Engineer: The target is the NTP pyrophosphohydrolase MazG putative catalytic core domain-containing protein: MDLKEIQERNYQATVKRGLITAATTFDDFIDKIKEETLELIYSAEIDIRSGDIKYMFDELELSDIIITCFNMAKYYDIDIQKALEEKTLINETR

The starting binder is a nanobody, numbered sequentially along its chain: DVQLQESGGGSVQAGGSLTLSCTASGLDIILLVMGWYRQAPGKERELIATIVVGGKASYKDSVQGRFIITRDNTGDNTKSTVTLQMNRLKPEDTAVYYCNTENMITRRQTWGQGTRVTVSS

Predicted starting complex, target first:
């Protein structure tokens, strides 16, 4: 399953749940991104039993941040694939 | 900047208990890994317990089951207090205990001044 299909399926599921509607605002998306970011921070763990410090976090919380951004892009008709490609080229020539 | 205030410690007979406390204040407190190192005379400083903002703790094997670290964060996230409950203390636990914070992103550390713990047989 490619990222375009992941975006579409998640967007439709979110709309079906009533969590994105015609009344959804820019601030609603910003608040959701903040919420998912806090969930990632709170998922952090550290393991010192082996004598080394090992940082861990819940990769599904990281995925939730990405999915929220994909939903926002779909809602605002942003071609996120094109935007990522353009940004990648910019970063590679810095 | 992170500022640390340590308290607790002292002397106790083997089998006794002591509590250490450390309050961190400043910016980005929710990003701090907090915990204790200890240094016994003639030995290297060793990390013995850590705790993250979510309350998940990790312990070195030598203190696992005897030491309990907990963390209490203020609702505005400007301060965190960690508490180390040290139970069933042994003479081998005699050391200076240092509160430490590490920012998970920048890896910048802040050290407390140290708290002496003496366990007599």
């Amino acid at each position: 399953m490619d990222l375009k299909e992941i975006q579409e399926r998640n967007y439709q599921a979110t709309v079906k749940r009533g969590l994105i509607t015609a009344a959804t605002t820019f601030d609603d998306f910003i608040d959701k991104i903040k919420e998912e970011t806090l969930e990632l921070i709170y998922s952090a763990e550290i393991d010192i039993r082996s004598g080394d410090i090992k940082y861990m976090f819940d990769e599904l919380e990281l995925s939730d941040i990405i999915i929220t951004c994909f939903n926002m892009a779909k809602y605002y008709d942003i071609d996120i694939q094109k935007a990522l490609e353009e940004k990648t080229l910019i970063n590679e020539t810095r | 900047d992170v500022q640390l205030q340590e308290s607790g410690g002292g002397s106790v007979q083997a089998g006794g208990s002591l509590t250490l406390s450390c309050t961190a204040s400043g910016l980005d407190i929710i990003l701090l890994v907090m915990g204790w190192y200890r240094q016994a005379p003639g030995k290297e400083r060793e990390l013995i317990a850590t705790i993250v903002v979510g309350g998940k703790a990790s312990y070195k094997d030598s203190v696992q089951g005897r030491f309990i670290i907990t963390r209490d964060n203020t609702g505005d996230n400007t301060k965190s207090t960690v508490t180390l409950q040290m139970n069933r203390l042994k003479p081998e636990d005699t050391a200076v205990y240092y509160c430490n914070t590490e920012n998970m992103i920048t890896r910048r550390q802040t050290w407390g001044q140290g708290t002496r713990v003496t366990v007599s047989s």

How does it sit?

Analyst: All structures and binding changes here come from a prediction model's assessment of each variant, not from measurement. In CDR1, L31 meets target I41, and V33 meets target I46 and Y55. CDR2 lies along target Y42, E45, I46 and I48, while CDR3 reaches target A44 and Y55. Framework L47 rests against target I48 and I53.

Engineer: What does the first mutation, V33S, do?

Analyst: The valine lies against target I46 and Y55. The predicted effect is large and positive, making this the incumbent. Serine hydrogen-bonds to target Y55, while binder T50 and S58 gain contact with target I46, and binder E102 with the Y55 side chain. A smaller, polar residue probably lets the surfaces settle closer.

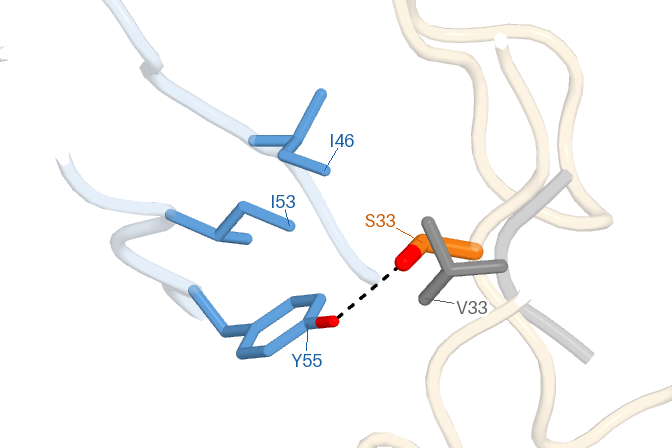
V33S is shown near target I46, I53 and Y55, with the old side chain gray, the new one orange and target residues blue. In every panel, a dashed line is a polar contact in that particular model; the text counts only contacts that most of the models share.

Engineer: And M104V, in CDR3?

Analyst: Methionine touches target A44, Y55 and F57. The variant is far less likely to bind, by the model, and has no reliable placement. A short, branched valine may be unable to reach those aromatic rings.

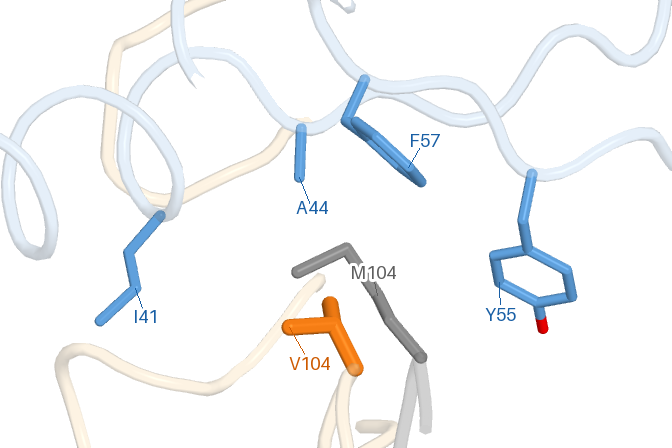
M104V is shown with target I41, A44, Y55 and F57.

Engineer: What about V52L, in CDR2?

Analyst: Valine contacts target A44, I46 and Y55. The predicted effect is positive, and the mutation is kept. Leucine holds those contacts and adds target E45, although binder M104 loses target A44. The longer side chain seems to fill this space better.

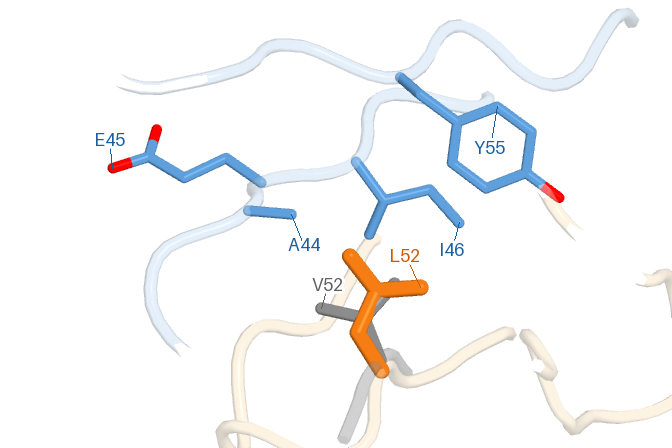
V52L appears among target A44, E45, I46 and Y55.

Engineer: How do T50F, G54Y and S58D fare together?

Analyst: Binder T50 touches target I46, and G54 grazes target Y42. Binder S58 lies along target I46, D47 and I48, hydrogen-bonding to the I48 backbone. The predicted effect is strongly negative. Phenylalanine adds target I53, tyrosine meets target I41 and Y42, and aspartate keeps the hydrogen bond but sits near target D47. Charge repulsion or aromatic bulk could be responsible.

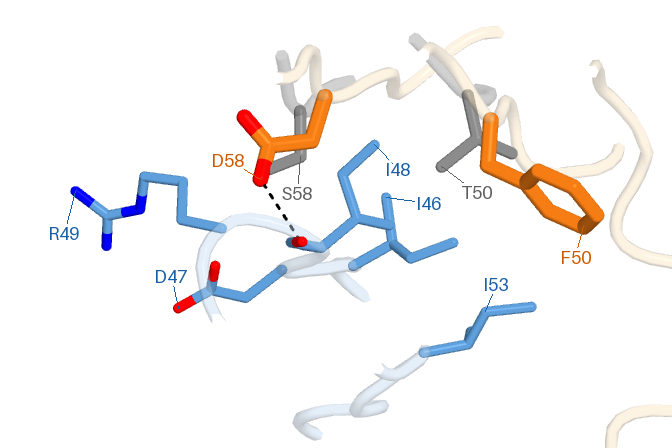
S58D and T50F are shown with target I46, D47, I48 and I53.

Engineer: What happens with L31G, V53Q and S58G?

Analyst: The original residues touch target I41, Y42 and the I46 to I48 stretch, respectively. By the model, binding becomes much less likely. Glutamine still meets target Y42, but the glycines give up most contact, including the bond to target I48. Lost packing and added flexibility are plausible causes, with no single mutation isolated.

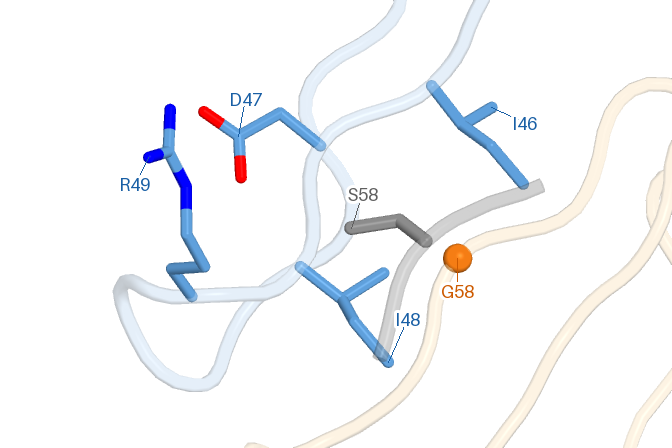
S58G appears beside target I46, D47, I48 and R49.

Engineer: What does E102Q do in CDR3?

Analyst: Glutamate touches target I53 and Y55 and hydrogen-bonds to the tyrosine. The predicted effect is about neutral, so the incumbent stays. Glutamine preserves those contacts, though binder R107 loses a hydrogen bond to the target I53 backbone. The negative charge appears dispensable.

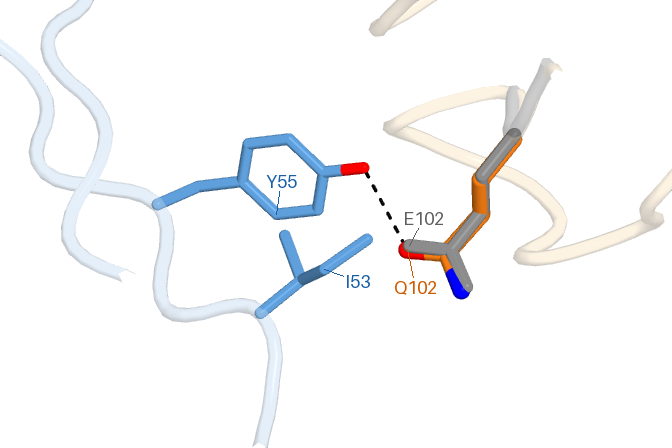
E102Q is shown with target I53 and Y55.

Engineer: And E102Q combined with T50K and K56S?

Analyst: Besides the glutamate's contacts, binder T50 touches target I46, and K56 forms a salt bridge with target E45. This variant is more likely to bind, by the model, and all three mutations carry forward. K50 reaches target I46 and I48. S56 still touches target E45 but trades the salt bridge for a hydrogen bond to the target I46 backbone. Q102 holds target Y55, while R107 again loses its bond. Since E102Q alone changes little, the gain probably involves one or both CDR2 mutations.

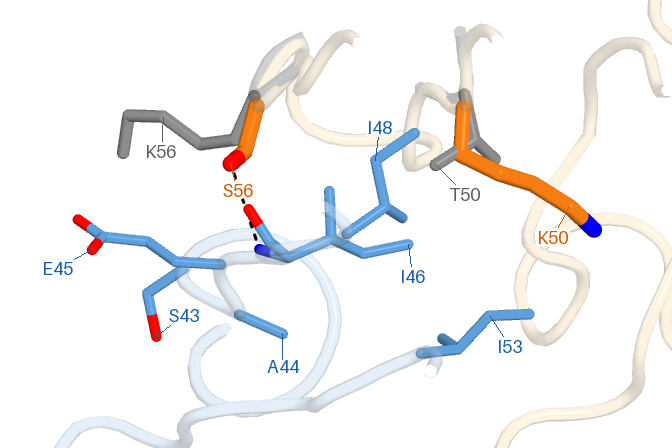
K56S and T50K appear near target E45, I46, I48 and I53.

Engineer: What about L52D on that incumbent?

Analyst: Leucine sits among target A44, E45, I46 and Y55. The predicted effect is large and negative. Aspartate retains only target I46, and despite new contacts elsewhere, binder L31 and S33 lose their partners. This mostly nonpolar patch, edged by a glutamate, likely disfavors a carboxylate.

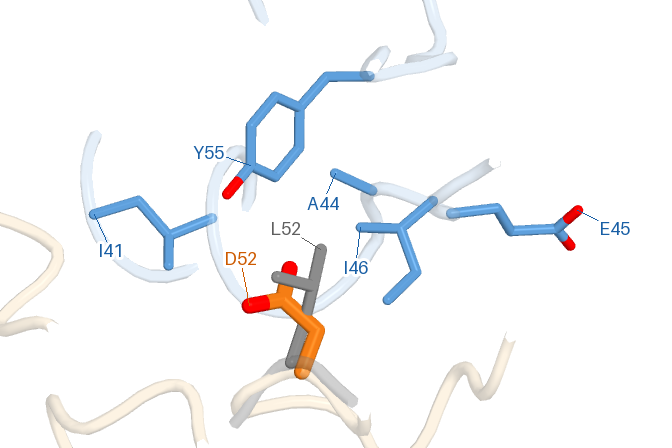
L52D is shown among target A44, E45, I46 and Y55.

Engineer: How does G54M fare?

Analyst: Glycine only brushes target Y42. Binding is far less likely, by the model. Methionine rests on that tyrosine and other contacts form, but binder L31 leaves target I41 and S33 leaves target Y55. A side chain here may shift the binder or distort its loop.

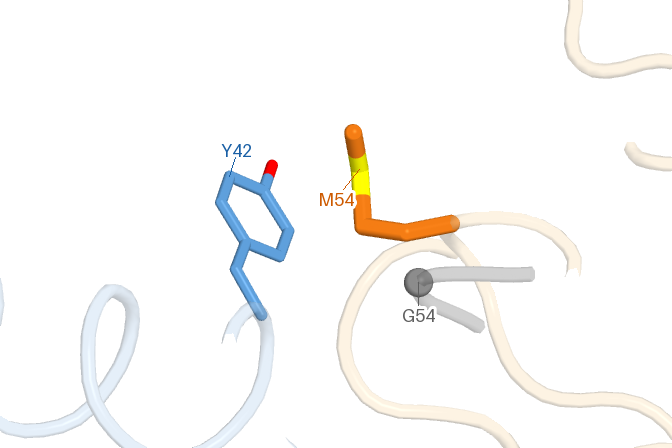
G54M appears beside target Y42.

Engineer: And its neighbor, V53F?

Analyst: Valine lies against target Y42. The predicted effect is negative. Phenylalanine touches the same residue, so the contacts do not explain the decline.

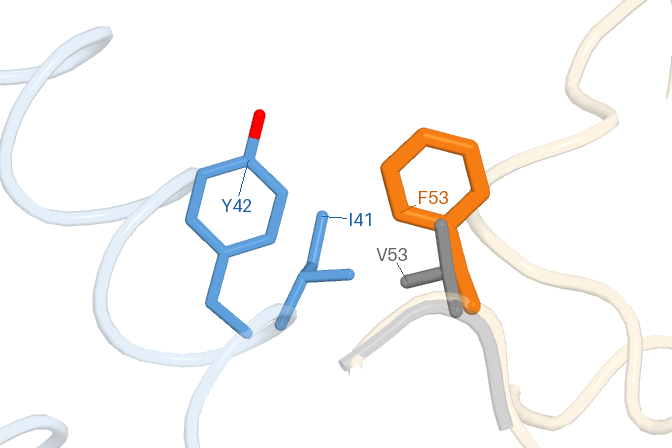
V53F is shown with target I41 and Y42.

Engineer: What comes of I30V, K50T and S58K in one step?

Analyst: I30, in CDR1, touches target I41 and Y42, while K50 and S58 share target I46 and I48. The combination is much less likely to bind, by the model. Valine moves to target L38, threonine keeps only target I46, and the new lysine forms a salt bridge with target E45. That bridge apparently cannot offset the lost packing and backbone hydrogen bond.

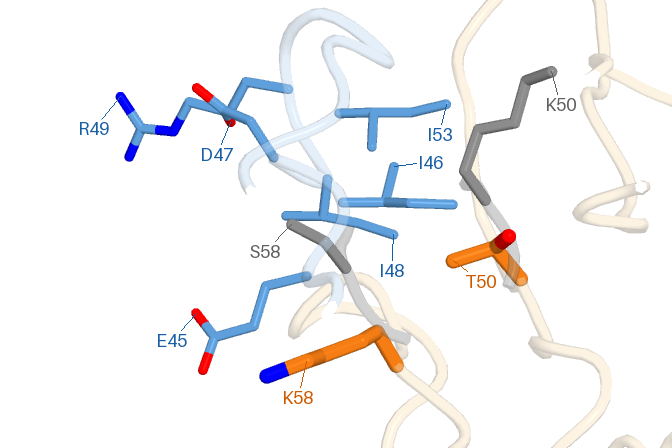
S58K and K50T appear with target E45, I46, D47 and I48.

Engineer: What does S33G do?

Analyst: Serine touches and hydrogen-bonds to target Y55. The predicted effect is strongly negative. Glycine makes no lasting contact, binder Q102 also loses target Y55, and K50 loses target I48. With valine and glycine both behind serine, the hydroxyl seems to matter as well as small size.

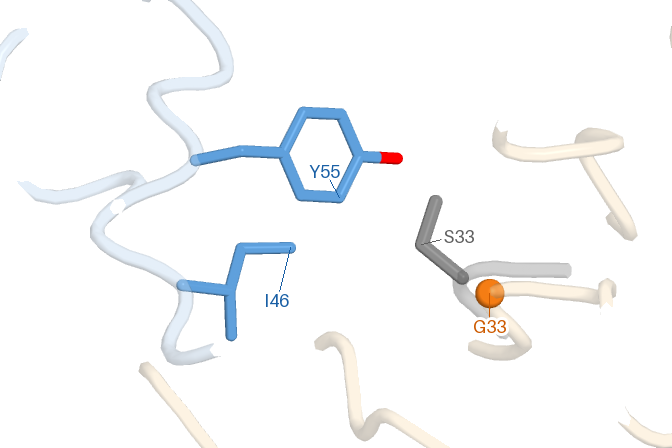
S33G is shown near target I46 and Y55.

Engineer: And L31P?

Analyst: Leucine leans on I41 in the target helix. By the model, this variant is far less likely to bind. Proline hardly reaches that residue, and although binder M104 picks it up, S33 and Q102 lose packing against target Y55. Proline's rigid backbone may reshape CDR1.

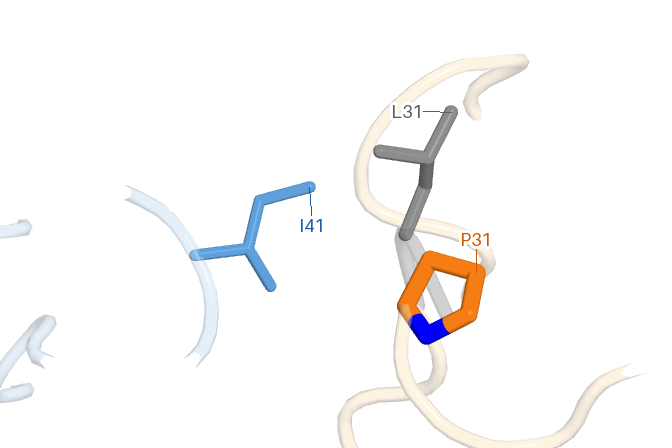
L31P appears beside target I41.

Engineer: What about Q102P?

Analyst: Glutamine rests against target Y55 and hydrogen-bonds to it. The predicted effect is large and negative, and the binder's position becomes uncertain. Proline cannot supply that side-chain bond and may also bend CDR3.

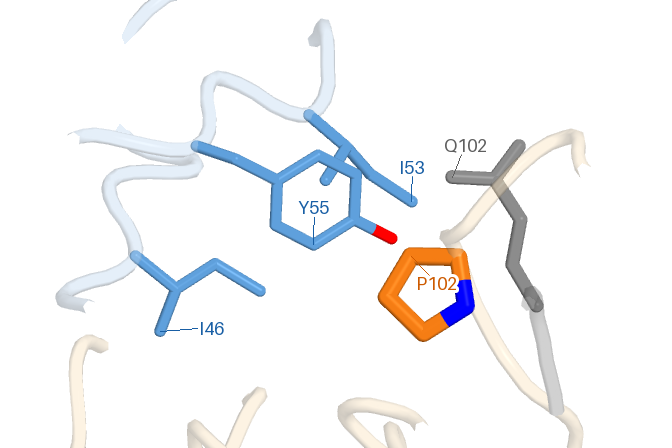
Q102P is laid onto the earlier design's pose, near target I46, I53 and Y55.

Engineer: How do K50I, G54V and M104L fare?

Analyst: K50 meets target I46 and I48, G54 skims target Y42, and M104 touches target Y55 and F57. Binding is much less likely, by the model, with no dependable arrangement to inspect. Earlier single mutations suggest that binder positions 54 and 104 are sensitive, but this step cannot assign blame.

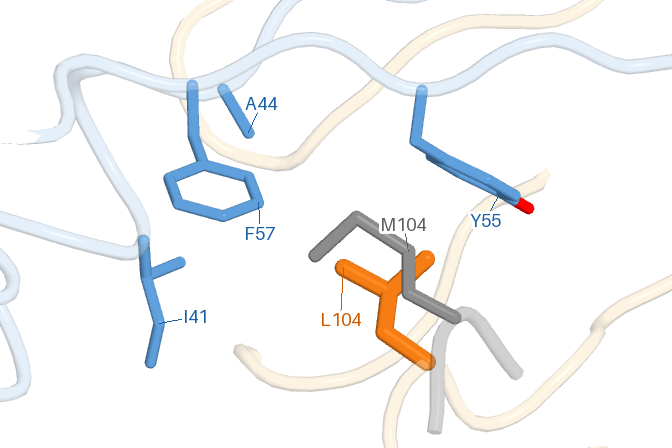
M104L is shown with target I41, A44, Y55 and F57.

Engineer: And I30M, L31F and Y59H?

Analyst: I30 and L31 together cover target I41 and Y42, while Y59 in CDR2 grazes target I48 and R49. The predicted effect is strongly negative. Methionine only brushes target Y42, phenylalanine shifts to target L38, and histidine remains peripheral. Binder D61 gains a backbone hydrogen bond with target R49, but S33 and Q102 lose their bonds to target Y55. The altered CDR1 may displace the binder.

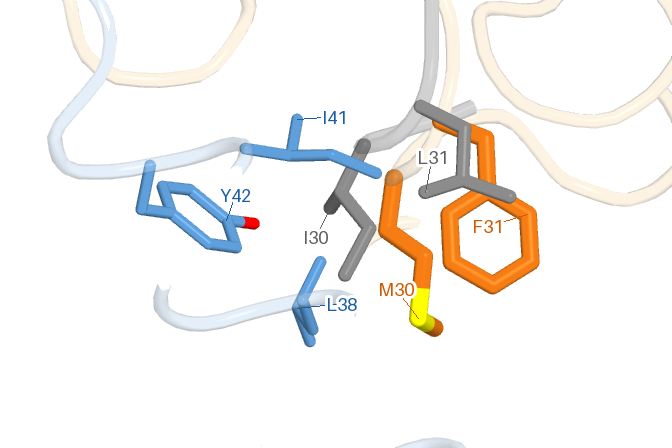
I30M and L31F appear near target L38, I41 and Y42, with the old binder laid onto the new pose.

Engineer: What happens with S33V, Q102R and M104L?

Analyst: All three original residues touch target Y55, the first two also through hydrogen bonds. The variant is far less likely to bind, by the model, and cannot be placed with confidence. Changing them together probably dismantles the site that holds the tyrosine.

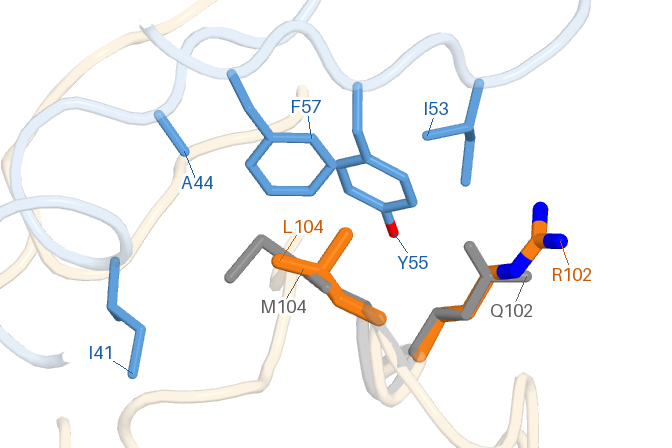
M104L and Q102R are laid onto the earlier design's pose, near target I53, Y55 and F57.

Engineer: What does S58R do?

Analyst: Serine lies along target I46 to I48, bonded to the I48 backbone. The predicted effect is large and negative, and no trustworthy placement emerges. Arginine is probably too long for this close approach, even with acidic target D47 nearby.

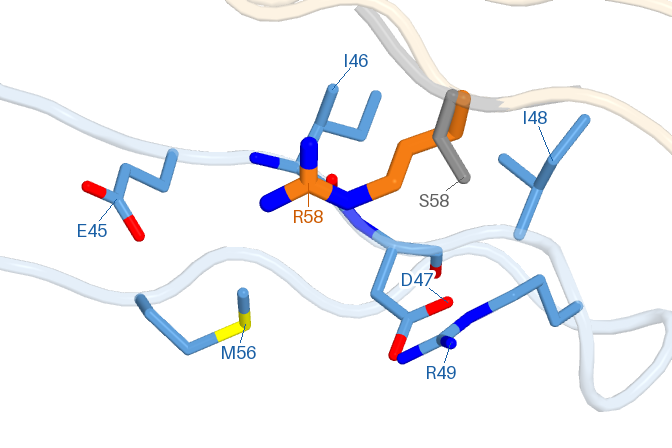
S58R is laid onto the earlier design's pose, near target I46, D47, I48 and R49.

Engineer: Which design comes out best overall?

Analyst: The incumbent carrying V33S, T50K, V52L, K56S and E102Q has a confidently predicted interface and is far more likely to bind than the start, by the model. Its sequence is: DVQLQESGGGSVQAGGSLTLSCTASGLDIILLSMGWYRQAPGKERELIAKILVGGSASYKDSVQGRFIITRDNTGDNTKSTVTLQMNRLKPEDTAVYYCNTQNMITRRQTWGQGTRVTVSS

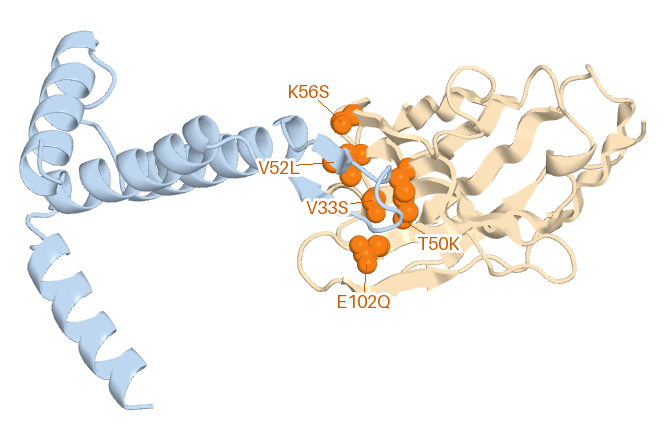
The whole final complex shows the target in pale blue, the binder in pale orange and side chains that differ from the start as orange spheres.

Engineer: What does this target want from a binder?

Analyst: The predictions favor surrounding target Y55 with a small hydroxyl at binder position 33, a hydrogen-bonding glutamine or glutamate at 102, methionine at 104 and leucine at 52. Along target E45 to I48, they favor serines at binder 56 and 58 that bond to the backbone, with binder L47 and K50 covering the isoleucines, though K50 and S56 are supported only as part of a combination. Against target I41 and Y42, they favor aliphatic residues at binder 30, 31 and 53, with glycine at 54.

They disfavor negative charge at binder 52, added bulk at 53, 54 or 58, valine at 104, and proline at 31 or 102. Extra contacts elsewhere do not appear to compensate for losing the hydrogen bonds to target Y55.